The target was a UPF0033 domain-containing protein from Aquificota.

Target sequence: MGRVIRLDVRDMEPPQPLVEISRRLGELEEGDRLEVLGSRPFVNLIPRLEELGFKYSIEEVEEGYLLTVER

Starting antibody Fv, numbered sequentially along each chain: VH: EVQLVQSGAEVKKPGSSVKVSCKASGYNFSNSDINWVRQAPGQGLEWMGEITILMDISFYAQKFQGRVTITADKSTSTAYMELSSLRSEDTAVYYCARLLRGVSEYRALGYWGQGTTVTVSS VL: DIQMTQSPSSLSASVGDRVTITCRISENTNGNIAWYQQKPGKAPKLLIYAADKLEDGVPSRFSGSGSGTDFTLTISSLQPEDFATYYCQHSSIIPMTFGQGTKLEIK

Co-folded model of the target and the binder:
Amino acid sequence: MGRVIRLDVRDMEPPQPLVEISRRLGELEEGDRLEVLGSRPFVNLIPRLEELGFKYSIEEVEEGYLLTVER
Amino acid sequence: EVQLVQSGAEVKKPGSSVKVSCKASGYNFSNSDINWVRQAPGQGLEWMGEITILMDISFYAQKFQGRVTITADKSTSTAYMELSSLRSEDTAVYYCARLLRGVSEYRALGYWGQGTTVTVSS
Amino acid sequence: DIQMTQSPSSLSASVGDRVTITCRISENTNGNIAWYQQKPGKAPKLLIYAADKLEDGVPSRFSGSGSGTDFTLTISSLQPEDFATYYCQHSSIIPMTFGQGTKLEIK
């Protein structure tokens, strides 16, 4: 039974979104899910997420972009 | 128990570089960060930068941008801080530290190395 | 960058005194303030995080309070081992910044 961790980075200036997302990814355990709401589509994260074997999706939503990550 | 053990004291000449190591134990090294903070004699604490170990991404204070490089070796659970073009005002104790686990959203530095004294003199 | 100003820069006090150290921040940062104790030749030790949360193992005579731009560390009854330098730190965004320190000495 994993946690769902929610993070809103829409009001952060670069590089702060990356600082916070990276911190949370490092703490993600098996079964946990990270949901990140941002202003931009997270394209710079994709190669790192794939390299590290995370499962992820990026969805355009009314409030911006929703990144969902699982281990 | 979380431990951060740093390399020993160094004496350097102006214009040279120094590389300080910080070996972590007692936790999964890849699941956290390492921050670097320095303290000149009789002065306060100054944040230099950090590395997110898992993502291998470093962030630096503007003052040190271009002179500092922060890296990590996951296989040895060791972080490094290298400061180049040393000047006498870089004489300080250099600390590695990591965020308090479980409440890292507050970004408080809960675990500290013992410090590494770097002396820059001609 | 966020500037942090501690007050006083130094003070002398006696065992048993109530001591208050203040930290003023140049901008409102949602209260992510930490307080550290540092003894000569030693690394800083975290006392308080998130303005008012006591780190495990820190004696209950230490407390933090404040909001907005003004924050306070209080030692309710000073003990001999409390003579040290104290730093506040903001950490809401990078770069992290520290106050200039408050040196607490035996009277």

All structures and binding outcomes here were predictions, with no experimental affinity measurements behind them.

According to the prediction, heavy-chain F59Y/light-chain S92T made the binder far worse at holding the target than its parent, the starting design. Heavy-chain F59 had rested against target P15, L18 and V19, whereas tyrosine kept only P15, perhaps because its hydroxyl suited this nonpolar patch poorly. Light-chain position 92 also lost a faint contact with target Q16, so neither mutation could be blamed alone.

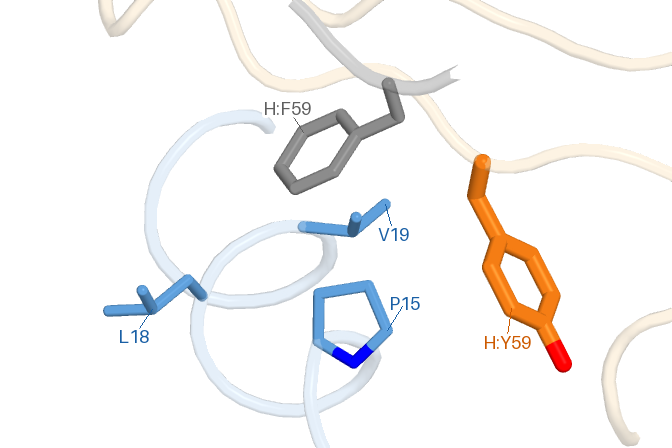
Heavy-chain F59Y beside target P15, L18 and V19, with the old side chain gray, the new one orange and target residues blue. In every panel, a dashed line is a polar contact in that particular model; the text counts only contacts that most of the models share.

The binder with light-chain E55K/S91A was expected to bind more avidly than the parent, and replaced it. Neither position touched the target steadily, before or after. The gains lay in CDR-H3, where heavy-chain L100, R101 and G102 formed hydrogen bonds to target R23, G26 and E27, respectively. Any effect was presumably indirect, and the contacts did not reveal which mutation mattered.

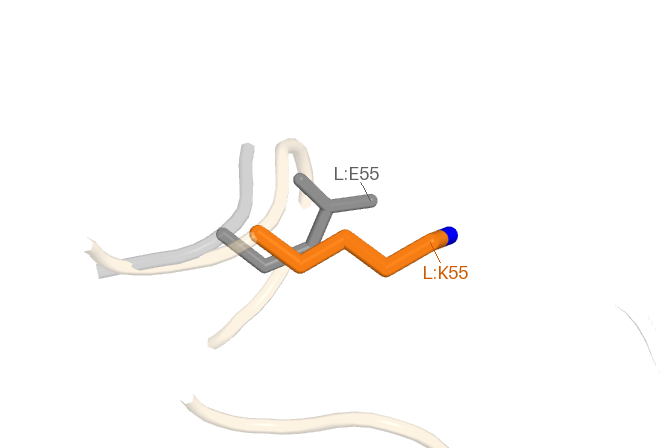
Light-chain E55K, with no target residue close enough to draw.

For heavy-chain S104G/light-chain I94T, predicted binding was on par with the parent's, and the parent stayed. Glycine kept a backbone hydrogen bond to target R23 but gave up serine's other contacts, while threonine lost the hydrogen bond to target Q16 and the packing against V19. New contacts from heavy-chain T52 to target V19 and S22 may have compensated.

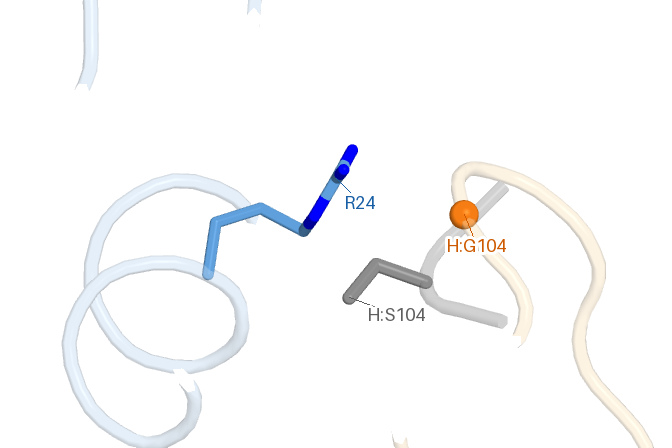
Heavy-chain S104G near target R24, with the old binder laid onto the new pose.

Modelling of heavy-chain L99E indicated essentially unaltered binding, and the mutation was not kept. Leucine had lain against target R23. Glutamate, despite its complementary charge, only grazed that arginine and formed no salt bridge. Heavy-chain R107 packed against it instead, possibly offsetting the loss.

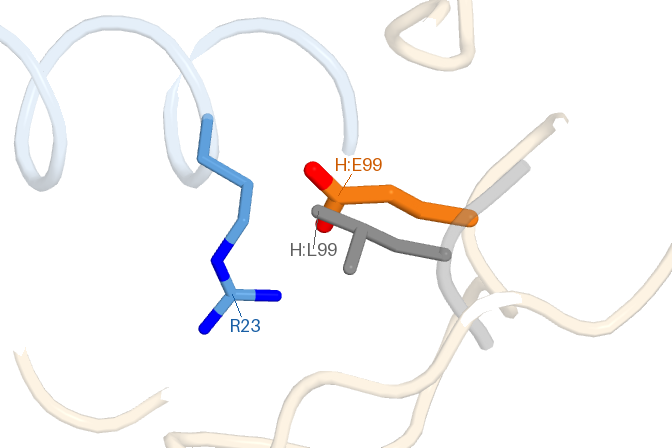
Heavy-chain L99E beside target R23.

The heavy-chain F59W/light-chain I93V mutant brought no clear predicted gain or loss, so the parent remained. Of target P15, L18 and V19, tryptophan retained only V19, and the shorter valine let go of target Q16. A new salt bridge between heavy-chain E50 and target R23 may have helped balance this.

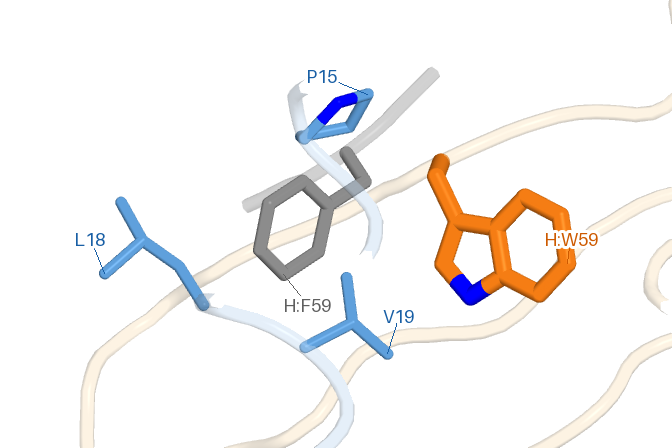
Heavy-chain F59W beside target P15, L18 and V19.

The heavy-chain R101A mutant probably bound worse than the parent, by the prediction, and was dropped. Arginine had hydrogen-bonded to the backbone of target G26 and leaned on E27, whereas alanine reached neither. Its heavy-chain neighbors L100 and G102 lost their hydrogen bonds too, suggesting that the long side chain had helped anchor the loop.

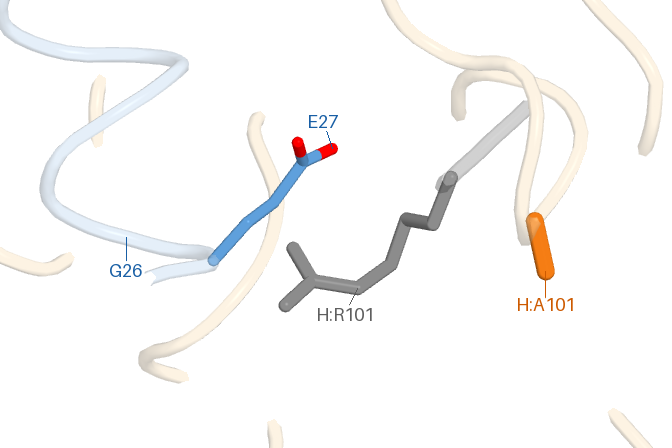
Heavy-chain R101A beside target G26 and E27.

According to the prediction, heavy-chain M55Y/light-chain I93S left the binder with a far poorer hold than the parent. Methionine had fitted against target S22, L25 and R48, and isoleucine against target Q16. A rigid ring may have been a poor substitute for flexible methionine, but the mutant could not be placed reliably on the target, leaving the cause open.

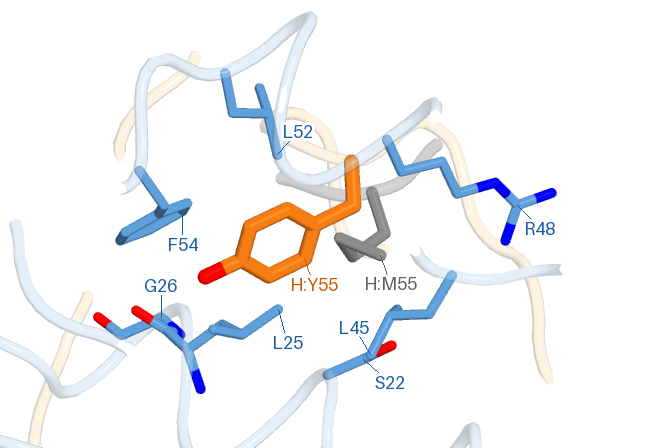
Heavy-chain M55Y among target residues including S22, L25 and R48.

The binder with heavy-chain L54F/D56E was expected to bind much less avidly than the parent. Phenylalanine kept leucine's contacts with target L25, L52 and F54 and added G26 and R71, while glutamate formed a salt bridge with target R48. However, heavy-chain R101 and G102 lost their hydrogen bonds to target G26 and E27. The larger side chains may have gained local contacts at the expense of the overall fit.

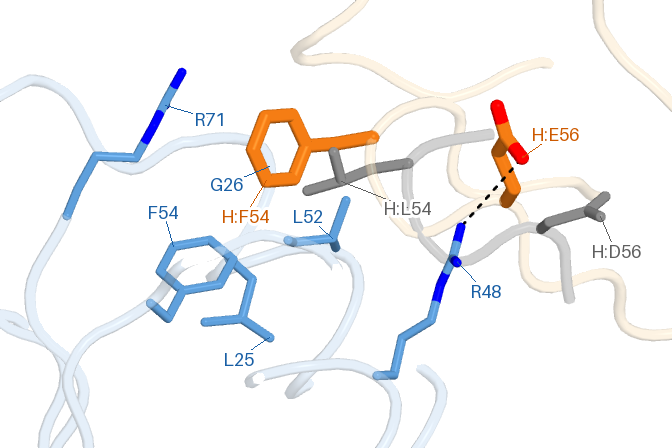
Heavy-chain L54F/D56E with target L25, G26, R48, L52, F54 and R71.

For heavy-chain V103L, predicted binding was stronger, and this mutant became the parent. Valine had brushed target R23 and E27, and leucine brushed only E27, so direct contact explained little. Elsewhere, heavy-chain E50 gained a salt bridge with target R23, while heavy-chain L100 and S104 lost their hydrogen bonds to it. The benefit may have come from rearrangement around that arginine.

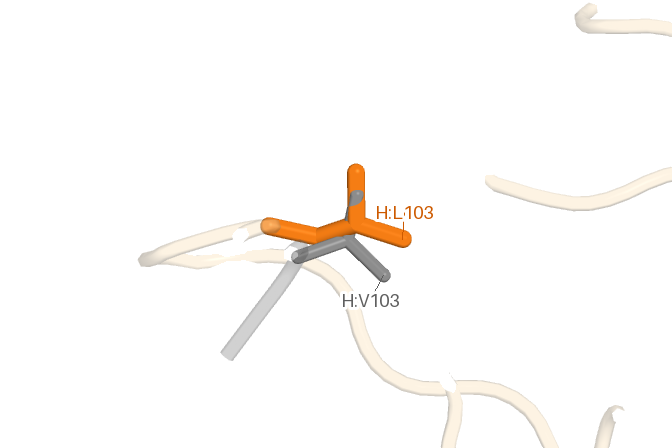
Heavy-chain V103L, with no target residue near enough to show.

Modelling of heavy-chain T52I/S104G indicated improved binding, and both mutations were carried forward. Threonine had touched only target S22, but isoleucine spanned V19, S22 and R23, plausibly because its larger nonpolar surface covered more of the helix. Position 104 lost a backbone hydrogen bond to target R24, and heavy-chain R107 moved its salt bridge from target E27 to E20. The added packing offered a likely explanation, although neither mutation was tested alone.

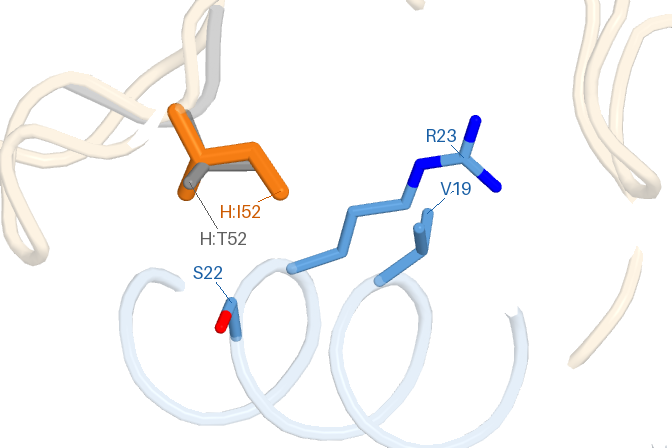
Heavy-chain T52I beside target V19, S22 and R23.

The heavy-chain E50I/G104Q mutant was one to drop, with far weaker predicted binding than the parent. Uncharged isoleucine could not keep the salt bridge to target R23, and glutamine merely exchanged a glancing contact with target R24 for one with I5. Losing the charge pair was a plausible cost, as was the added bulk in the loop.

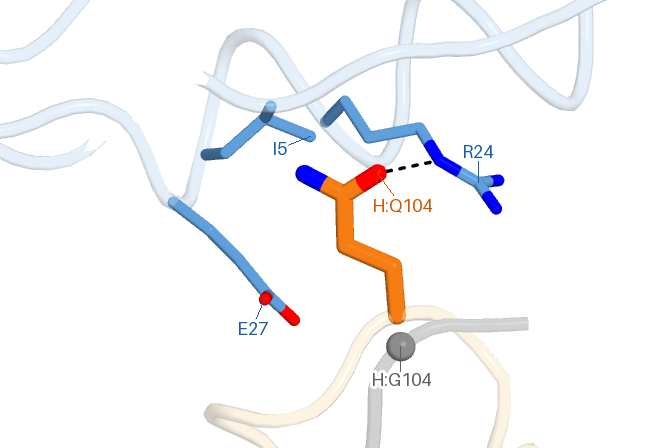
Heavy-chain G104Q near target I5, R24 and E27.

The heavy-chain G104W mutant probably bound far worse than the parent, going by the model. Where glycine had only skimmed target R24, tryptophan pressed against I5, R24 and E27. Yet heavy-chain I52 lost target V19, and heavy-chain L54 lost target L25. Accommodating the large ring apparently disturbed hydrophobic packing elsewhere.

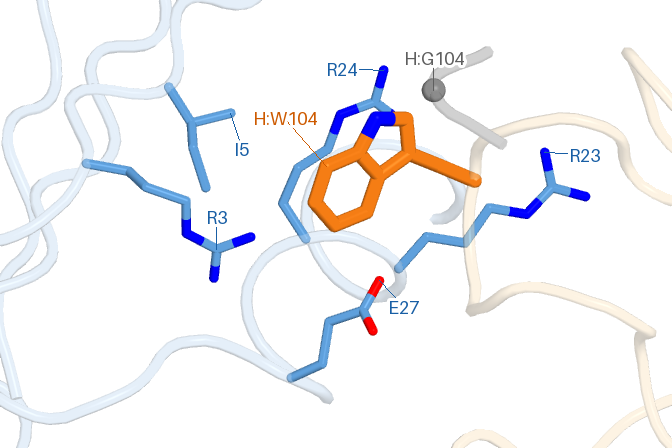
Heavy-chain G104W near target residues including I5, R24 and E27, with the old binder laid onto the new pose.

According to the prediction, heavy-chain G102F/R107K made the binder far worse than the parent at holding the target. Lysine preserved arginine's salt bridge to target E20 and its packing against R23, while phenylalanine found no steady partner where glycine had grazed target E27. Heavy-chain I52 and L54 again lost target V19 and L25. Replacing glycine may have reshaped the loop, but its effect could not be separated from the lysine's.

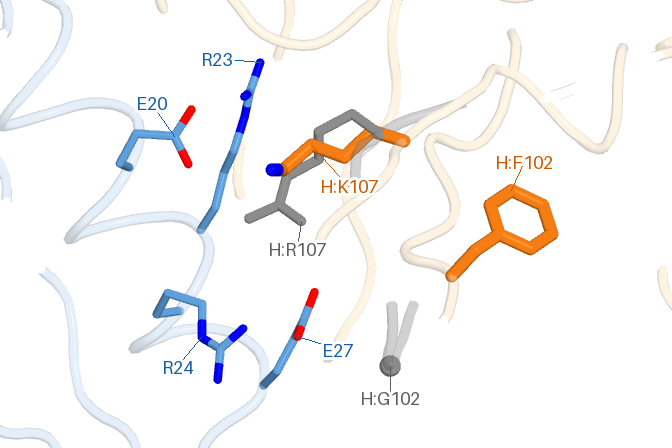
Heavy-chain G102F/R107K with target E20, R23, R24 and E27.

The binder with heavy-chain L99I/light-chain I94P was expected to bind far less avidly than the parent. Heavy-chain L99 had rested on target R23, while light-chain I94 had touched target V19 and made a backbone hydrogen bond to Q16. Proline restricts the backbone and lacks an amide hydrogen, which might have disrupted that arrangement, but no dependable bound structure emerged to show it.

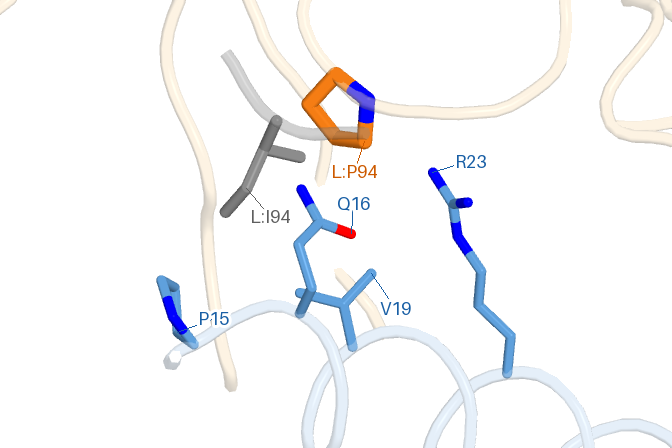
Light-chain I94P near target P15, Q16, V19 and R23.

For heavy-chain I52W/D56S, predicted binding was far weaker than the parent's. Isoleucine had covered target V19, S22 and R23, whereas aspartate had scarcely reached target R48. Tryptophan may have been too large to sit against the helix, though the mutant's placement was too uncertain to confirm this.

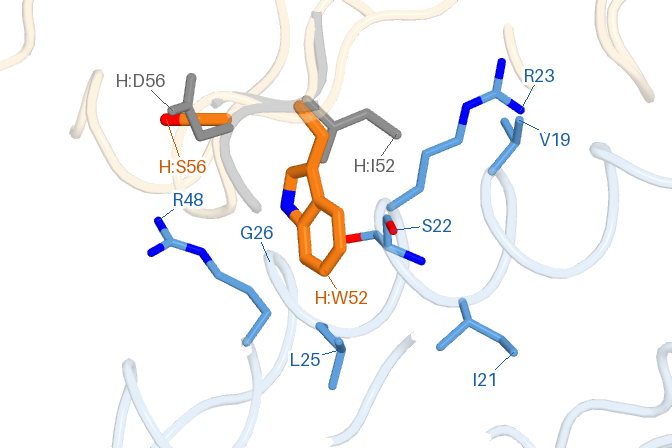
Heavy-chain I52W/D56S laid onto the parent's pose, near target residues including V19, S22, R23 and R48.

The best design combined heavy-chain T52I/V103L/S104G with light-chain E55K/S91A. It was predicted to bind far better than the starting antibody, through a confidently modelled interface.

Final sequence: VH: EVQLVQSGAEVKKPGSSVKVSCKASGYNFSNSDINWVRQAPGQGLEWMGEIIILMDISFYAQKFQGRVTITADKSTSTAYMELSSLRSEDTAVYYCARLLRGLGEYRALGYWGQGTTVTVSS VL: DIQMTQSPSSLSASVGDRVTITCRISENTNGNIAWYQQKPGKAPKLLIYAADKLKDGVPSRFSGSGSGTDFTLTISSLQPEDFATYYCQHASIIPMTFGQGTKLEIK

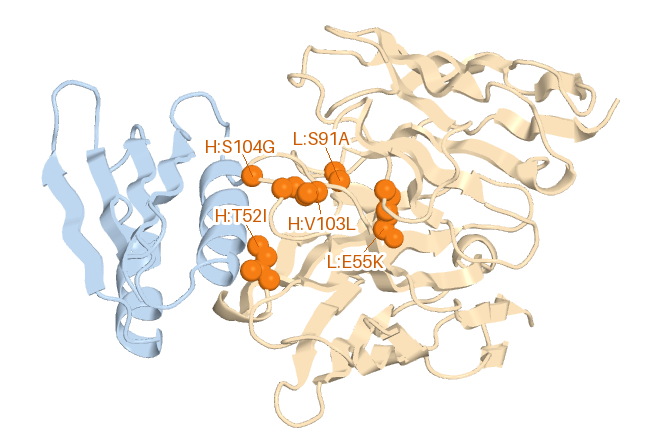
The final complex, with the target pale blue, the binder pale orange and side chains that differ from the start as orange spheres.

Overall, the predictions favored moderately sized hydrophobic side chains against the target's helices. Heavy-chain I52, M55, I57 and F59 together covered target P15, L18, V19 and S22, while heavy-chain L54 met target L25, L52 and F54. Light-chain I93 and I94 extended this surface to target Q16 and V19.

Around that core, they favored an acid at heavy-chain position 50 for target R23, a base at heavy-chain 107 for target E20, and arginine at heavy-chain 101 to reach the backbone of target G26. They disfavored shortening that arginine to alanine or placing tryptophan at heavy-chain 104, where small residues sufficed. Less certainly, since these came in pairs, they also argued against new aromatic rings at heavy-chain 52, 54, 55 and 102, tyrosine at heavy-chain 59 and proline at light-chain 94.